# Designing a minibinder for a Gfo/Idh/MocA family protein

The target is a Gfo/Idh/MocA family protein from Lachnospiraceae.

Target sequence: MEAFAYQHSPYLTAIREEIEQGVIGDIRYMESAYITSDYNKENIRMRKETLGGCTYDLGVYNTSLILRILGEEPESVSAIAEFSEEKVDTLTSVILKYKDGKKAAFSCGMTLATDLDRHIDRFEIQGTKGSIKGTGFEFNGDGELSYTITRFDGNEEVKKVTVPQNYRLEVEQLGRCVAGEEVPAVTKEFSLANARMIDQILKEIVYRRK

Starting binder: QSLAELLREAAEIGDNAFVVVLRMLFNFAGVNENILFQLEQIAMDFQASDDPDERESGRVLAEILEDYEANN

Predicted complex (target, then binder):
């Protein structure tokens, strides 16, 4: 959960550890995509009254991933979007610029044709000594997730991480985090930073709340 | 208590940030009966606030809770 329901994914934690050990050197660029095709007009995620659209519903996964990996908010945001007749965004593309010159980019979409799995999620992280690529970064999937490290010396390595069947916490653990009895791994500060990123994107694409 | 504080801080950032926090809660964490009760209390408390922006946040939260209950 953001601040409440789950820790940061062990998948993303493993990737952070690779980066902290210097496996790909310094990060220079990161991108991701989260695209799905299974929404209809009556879905809460497609309705303007509930502030639907792909940035609110899907882009939050992209920004969470990028924030988790880069550990900082961007200096500035550029974004463009396509809107439905319901005035929610259905395909949004974002560029994030950072003070030290590194960049991130992502796209999210919710009414596009994709494969039979009803979504595409992927990311890549480009560093001065190599790259990391993977998929499945935001869903509560069970089983093994993998990422691939490609080093500039030509070595390529596939790593596997076992992810618990549900990121969602049991009712008791969630209650302890809300009550302040357990410190969640996802902090309030992370949640608010993520919300600021989304707010900037929505302003950039001129999302009309009403 | 900490949930209300989070939501209040998000609302101070902006209406979009408030909604983002709620979407993240429902999309990532799921919401049990205890959390739903707390959110309903927060919606009522916010709607009774002297701050018109906080009252609006409470109305938005109430609408989201009604939609969630209708679909779950």
């Amino acid at each position: 959960m953001e601040a409440f329901a789950y820790q940061h994914s062990p998948y993303l934690t493993a990737i952070r550890e690779e980066i902290e050990q210097g496996v790909i050197g310094d990060i220079r660029y990161m991108e991701s995509a989260y695209i799905t095709s299974d929404y209809n007009k009556e879905n809460i995620r497609m309705r303007k009254e509930t502030l639907g659209g792909c940035t609110y519903d899907l882009g939050v996964y992209n920004t969470s991933l990028i924030l988790r990996i880069l550990g900082e908010e961007p200096e500035s945001v550029s974004a463009i979007a396509e809107f439905s007749e319901e005035k929610v965004d259905t395909l949004t593309s974002v560029i994030l610029k950072y003070k030290d010159g590194k960049k991130a980019a992502f796209s999210c979409g919710m009414t596009l044709a994709t494969d039979l799995d009803r979504h595409i999620d992927r990311f890549e992280i480009q560093g001065t000594k190599g790259s990391i690529k993977g998929t499945g970064f935001e869903f509560n999937g069970d089983g093994e997730l993998s990422y691939t490290i490609t080093r500039f010396d030509g070595n390529e390595e596939v790593k596997k991480v076992t992810v618990p069947q549900n990121y969602r916490l049991e009712v008791e653990q969630l209650g302890r985090c809300v009550a302040g009895e357990e410190v969640p791994a996802v902090t309030k500060e992370f949640s608010l930073a993520n919300a600021r990123m989304i707010d900037q994107i929505l302003k950039e694409i001129v999302y009309r709340r009403k | 208590q900490s949930l209300a504080e989070l939501l209040r801080e998000a609302a101070e950032i902006g209406d979009n940030a408030f909604v983002v926090v709620l979407r993240m809660l429902f999309n990532f964490a799921g919401v049990n009966e205890n959390i739903l009760f707390q959110l309903e209390q927060i919606a009522m408390d916010f709607q009774a606030s002297d701050d018109p922006d906080e009252r609006e946040s409470g109305r938005v939260l109430a609408e989201i809770l009604e939609d969630y209950e209708a679909n779950n």

Every structure here, and every gain or loss in binding, is computed rather than measured.

## D15L+R23K

Is there any binding benefit from D15L+R23K?

Prediction: Yes, a large one, and this mutant becomes the baseline. The starting binder cannot be placed reliably. Now its Leu15 rests against target Arg209, while Lys23 lies along target Tyr56, hydrogen-bonds to the Leu51 backbone and forms a salt bridge with Asp57. Either mutation, or both, could be responsible.

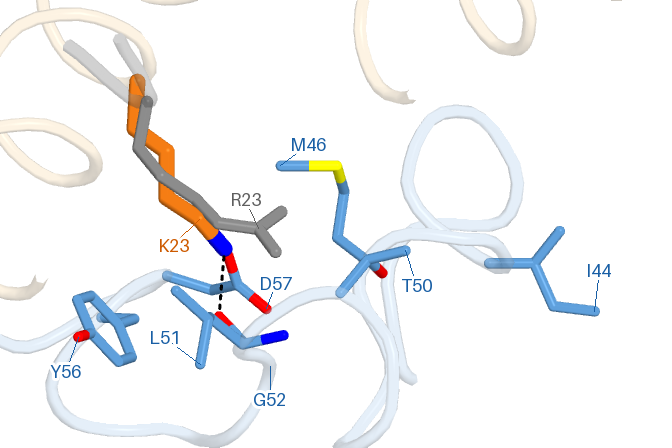
R23K near target Leu51, Tyr56 and Asp57, with the old side chain gray, the new one orange and target residues blue. Here and below, any dashes link polar atoms that lie close in one sampled model; the text counts only contacts that most of the models share.

## N16M+K23G+N27D

What does N16M+K23G+N27D do to binding?

Prediction: It weakens it, so the baseline stays. Binder Asn16 hydrogen-bonds to target Tyr56, Asp199 and Arg209; methionine offers only nonpolar contact with Leu202 and Lys203. Gly23 gives up the lysine's interactions, Asp27 only grazes target Tyr61, and the binder shifts. The lost polar anchors are a plausible cause.

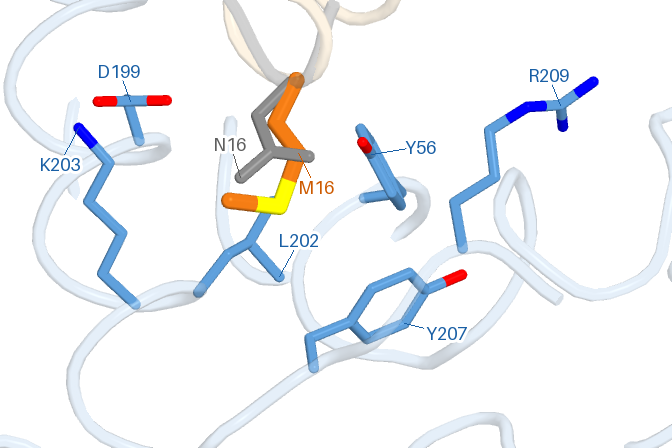
N16M near target Asp199, Leu202 and Arg209.

## S2T+L6A+A29L

Should we worry that S2T+L6A+A29L might wreck binding?

Prediction: Binding does worsen, and we keep the baseline. In the first helix, Ala6 loses the leucine's hold on target Lys188 and Leu192, while Thr2 adds little. In the loop, Leu29 trades target Tyr6 for Arg168 and Val171 as the binder moves, apparently a poor exchange.

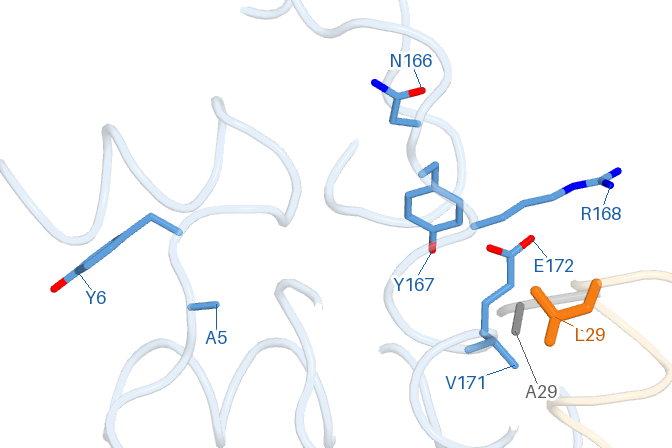
A29L near target Tyr6, Arg168 and Val171.

## A17Q+M24L+A70W

Does A17Q+M24L+A70W offer any benefit?

Prediction: None. It is a large liability and is dropped. In the baseline, binder Ala17 sits against target Ala195, Met24 reaches Val60, Phe190, Ser191 and Asn194, and Ala70 makes no lasting contact. The mutant has no dependable placement. Bulk at 17 or branching at 24 may spoil a close fit.

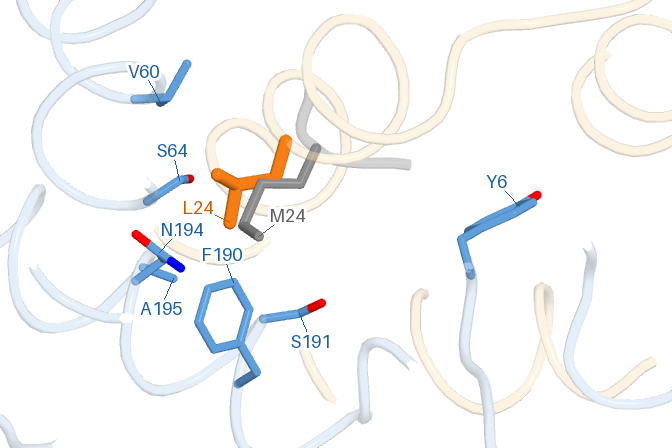
M24L near target Val60, Phe190, Ser191 and Asn194.

## S2A+V20A+N32D

What consequence does S2A+V20A+N32D have for binding?

Prediction: Binding becomes much stronger, giving a new baseline. Binder positions 2 and 32 have no steady contact before or after. Ala20 keeps the valine's contacts with target Ala195 and Ile198 but lets go of Tyr56, and the binder repositions. A smaller side chain may let the second helix settle better, though the contacts alone do not explain the gain.

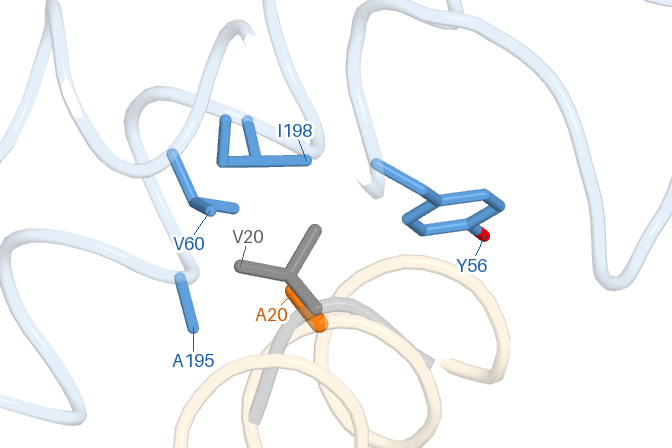
V20A near target Tyr56, Ala195 and Ile198.

## L6A+F28Y+D67E

Is L6A+F28Y+D67E cause for concern?

Prediction: Yes, binding worsens, and the baseline stands. Binder Phe28 nestles among target Phe4, Val60 and Tyr61; in the shifted complex, Tyr28 instead meets Gly175, Arg176 and Glu181. Its hydroxyl may not suit the original, largely nonpolar site. Ala6 also loosens contact with target Lys188 and Leu192, and Glu67 swaps a salt bridge with target Arg47 for a like-charged neighbor, Glu49.

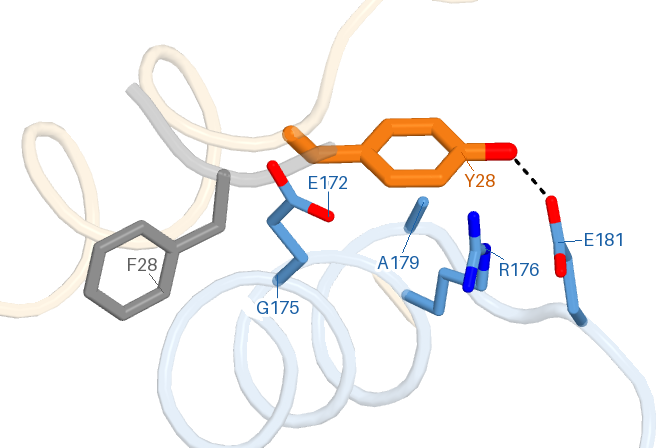
F28Y near target Gly175, Arg176 and Glu181, with the old binder laid onto the new pose.

## M24W+D67Q

Do we gain anything from M24W+D67Q?

Prediction: No, it is a liability and is set aside. Binder Met24 fits among target Val60, Ser191, Asn194 and Ala195, whereas Trp24 only brushes Ser191 as the binder shifts. The rigid ring is probably the wrong shape for that space. Neutral Gln67 also forfeits the salt bridge to target Arg47.

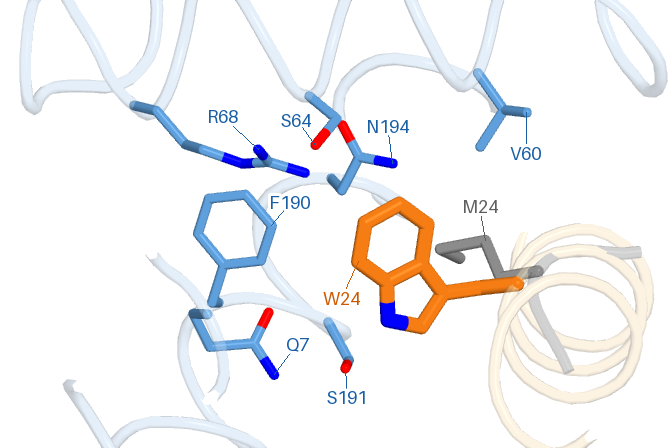
M24W near target Val60, Ser191 and Asn194.

## A2P+N27L+D67E

How does binding respond to A2P+N27L+D67E?

Prediction: It strengthens, and this mutant becomes the baseline. Binder Asn27 only skims the target, but Leu27 lies against Asp57 and Tyr61, with a backbone hydrogen bond to Asn140. Pro2 makes no steady contact, and Glu67 loses the bridge to target Arg47. Leucine covering the tyrosine ring is the likeliest explanation, although it is not tested alone.

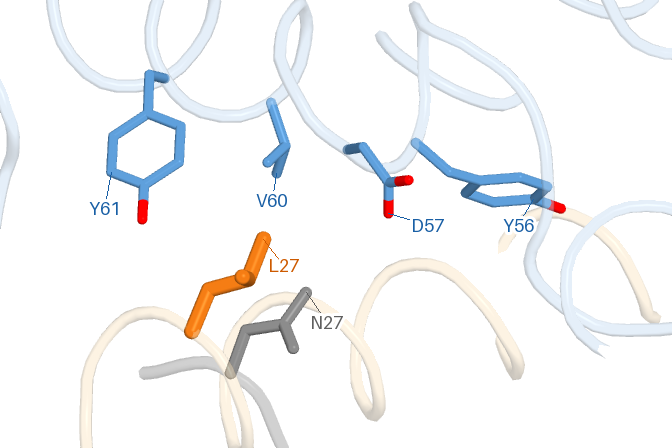
N27L near target Asp57 and Tyr61.

## E12P+L27E+D32N

Should we fear for binding with E12P+L27E+D32N?

Prediction: Yes, it falls sharply, and we keep the baseline. Binder Glu27 still touches target Tyr61 but loses Asp57 and Asn140, perhaps repelled by the aspartate. Pro12 stays clear of the target yet could distort the first helix. Asn32 only grazes target Leu174 in the shifted complex.

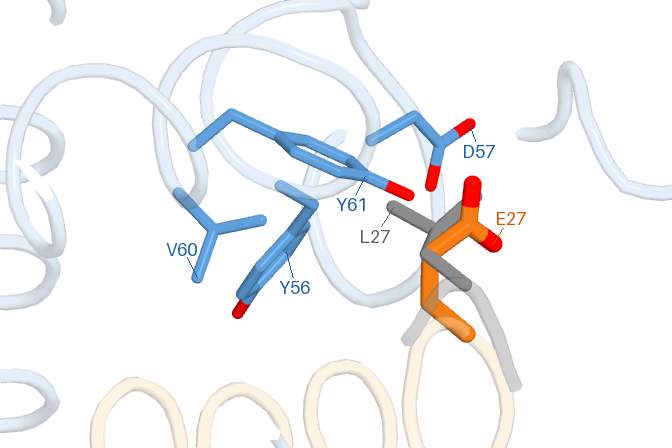
L27E near target Asp57 and Tyr61.

## I13A+A29P

Is there a benefit in I13A+A29P?

Prediction: None; binding is much weaker, so neither mutation is kept. Shortening binder Ile13 removes its contact with target Arg196. Pro29 retains target Tyr6 but loses Phe4, and the binder moves. Proline may force the loop into an awkward shape.

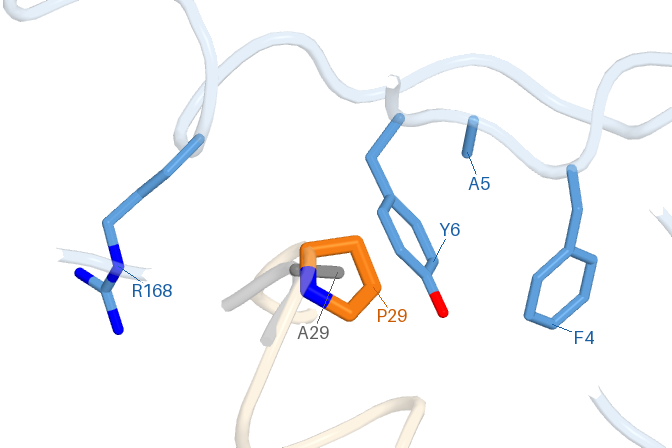
A29P near target Phe4 and Tyr6.

## E9D+L25R+F28L

What follows from E9D+L25R+F28L?

Prediction: Binding weakens, and the baseline holds. Binder Asp9 preserves the salt bridge to target Lys188, and Arg25, previously a leucine out of contact, brushes the target's N-terminus. The clearest loss is at 28: phenylalanine touches target Val60, Tyr61, Ser64 and Phe139, while leucine keeps only Tyr61 as the binder shifts.

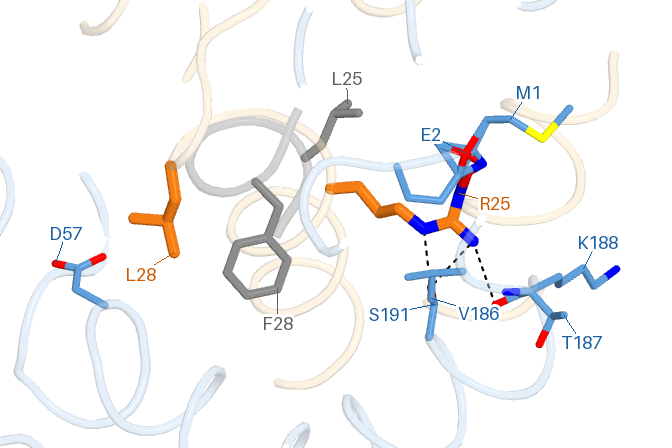
F28L and L25R with target Met1, Glu2 and Asp57, the old binder laid onto the new pose.

## F28L+A29G

Need we worry about F28L+A29G?

Prediction: Yes, binding declines, and the mutant is dropped. The binder stays in place, yet Leu28 reaches only target Tyr6 and Tyr61. Gly29 gives up target Phe4 and Tyr6, and binder Leu27 loses its hydrogen bond to target Asn140. Nonpolar character alone seems insufficient at 28.

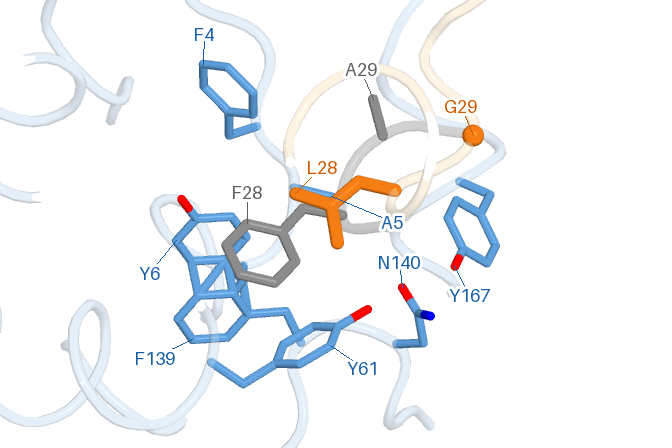
F28L and A29G near target Phe4, Tyr6, Tyr61 and Phe139.

## A17W+V21L+F28M

Does binding profit from A17W+V21L+F28M?

Prediction: No, it suffers greatly, and the baseline remains. The mutant cannot be placed reliably. Trp17 and Leu21 add bulk where the binder faces target Ala195, and Met28 removes the aromatic ring. Both enlargements of Ala17 accompany a lost placement, suggesting little room there.

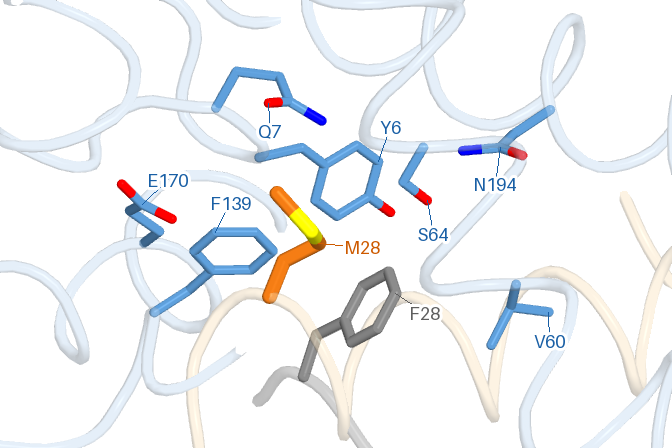
F28M near target Val60, Ser64 and Phe139.

## L6G+V19T

What is the effect of L6G+V19T?

Prediction: Binding becomes much weaker, so we keep the baseline. Binder Thr19 retains the valine's contacts with target Leu51 and Tyr56 and adds a hydrogen bond to Arg209. Gly6, however, all but releases target Lys188 and Leu192 and may destabilize its helix. The binder slides, and an extra hydrogen bond apparently cannot compensate.

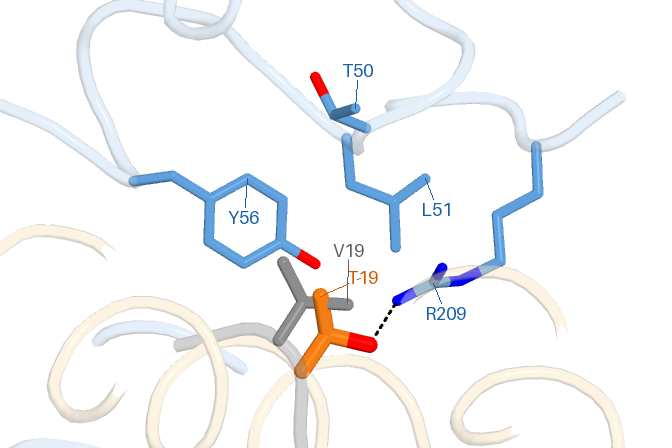
V19T near target Leu51, Tyr56 and Arg209.

## F28H+I64M+Y68F

Could F28H+I64M+Y68F harm binding?

Prediction: Yes, it worsens, and the baseline stays. Binder His28 hydrogen-bonds to target Tyr61 but leaves Val60, Ser64 and Phe139 for Val171 and Glu172. Met64 touches target Leu51 as isoleucine does, and position 68 remains out of contact. The smaller, polar ring is the main suspect.

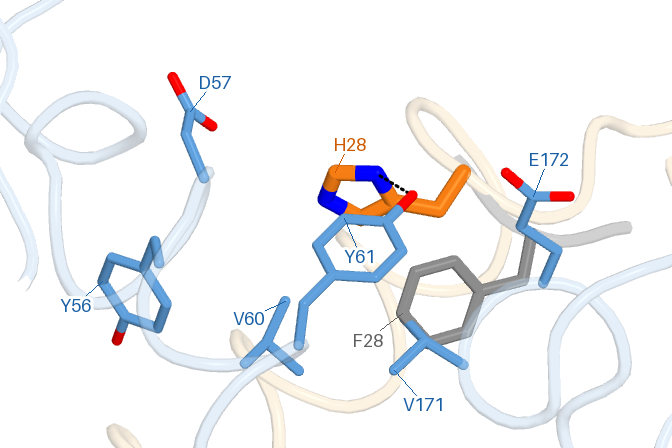
F28H near target Tyr61, Val171 and Glu172, with the old binder laid onto the new pose.

## P2F+F28H

Does P2F+F28H bring any advantage?

Prediction: No, it is a liability and is discarded. Unlike proline, binder Phe2 finds the target, at Leu174, Val178 and Lys188. But the binder shifts, and His28 leaves the phenylalanine's site to graze target Glu172. New peripheral contacts do not seem to replace that anchor.

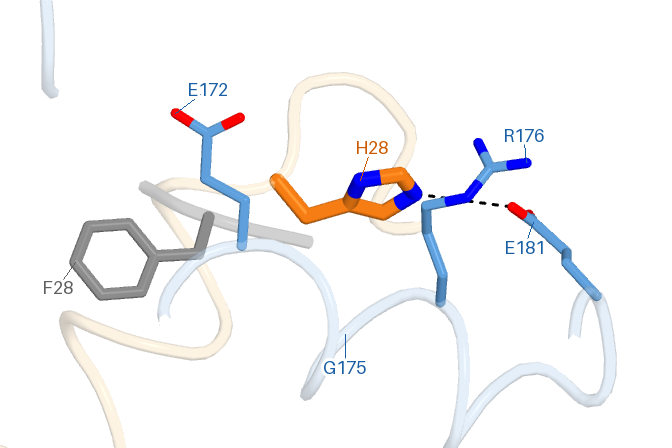
F28H near target Glu172, with the old binder laid onto the new pose.

## A10F+L27S

How does A10F+L27S affect binding?

Prediction: It weakens it greatly, and the baseline is unchanged. Binder Ala10 only skims target Leu192, whereas Phe10 presses against Leu174, Ser191, Leu192 and Ala195, perhaps wedging the binder out of position. Ser27 loses all the leucine's steady contacts, consistent with a preference for a larger nonpolar group there.

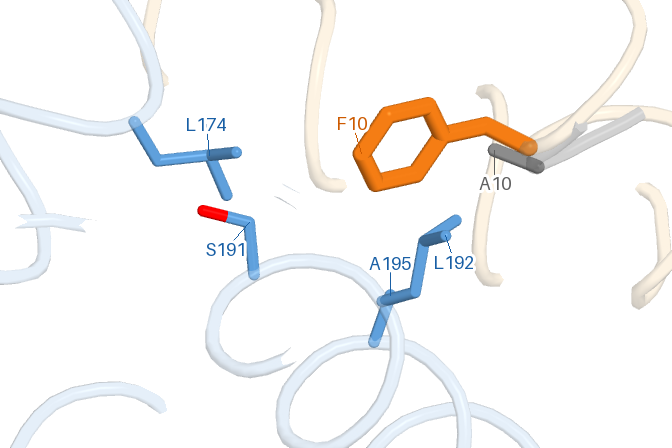
A10F near target Leu174, Ser191, Leu192 and Ala195.

## I13V+M24V+I64L

Should mutations as conservative as I13V+M24V+I64L worry us?

Prediction: Yes, binding drops steeply, and we retain the baseline. Binder Val13 keeps target Arg196, but Val24 holds only Val60, losing Ser191, Asn194 and Ala195. Leu64 releases target Leu51, and the binder shifts. Taken with the leucine and tryptophan mutants, this suggests position 24 suits methionine's long, flexible chain.

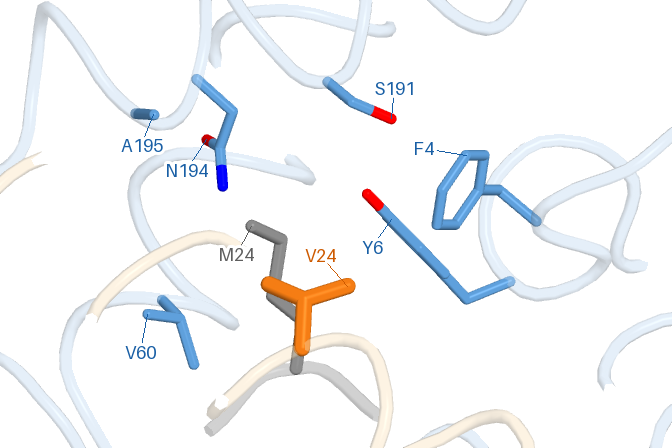
M24V near target Val60, Ser191, Asn194 and Ala195.

## What does this target want from a binder?

The best design is the baseline established by A2P+N27L+D67E. Relative to the start it carries S2P+D15L+V20A+R23K+N27L+N32D+D67E, and it is predicted to bind far better, with a confidently modelled interface.

Final binder: QPLAELLREAAEIGLNAFVAVLKMLFLFAGVDENILFQLEQIAMDFQASDDPDERESGRVLAEILEEYEANN

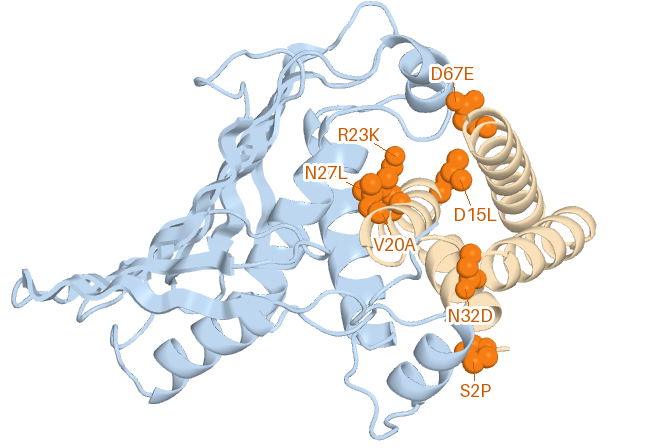
The final complex, with the target pale blue, the binder pale orange and side chains that differ from the start as orange spheres.

Because mutations always come in groups, each preference is an inference. The binder's second helix carries most of the interface. The predictions favor polar anchors there: Asn16 hydrogen-bonding to target Asp199 and Arg209, and Lys23 pairing with Asp57. They favor small alanines at 17 and 20 against target Ala195, and nonpolar Leu15 and Val19 against target Arg209 and Leu51, respectively. Further along, they favor flexible Met24 beside target Val60, Leu27 over Tyr61, and Phe28 among Val60, Tyr61 and Phe139, followed by Ala29 against Phe4 and Tyr6.

Support comes from binder Leu6 on target Leu192, Ile13 on Arg196 and Ile64 on Leu51, with an acidic residue at 9 facing target Lys188.

The predictions argue against enlarging binder positions 10 and 17, shrinking 6, placing polar or acidic groups at 27, and replacing Met24, Phe28 or Ala29. They also warn against new contacts gained at the cost of these anchors.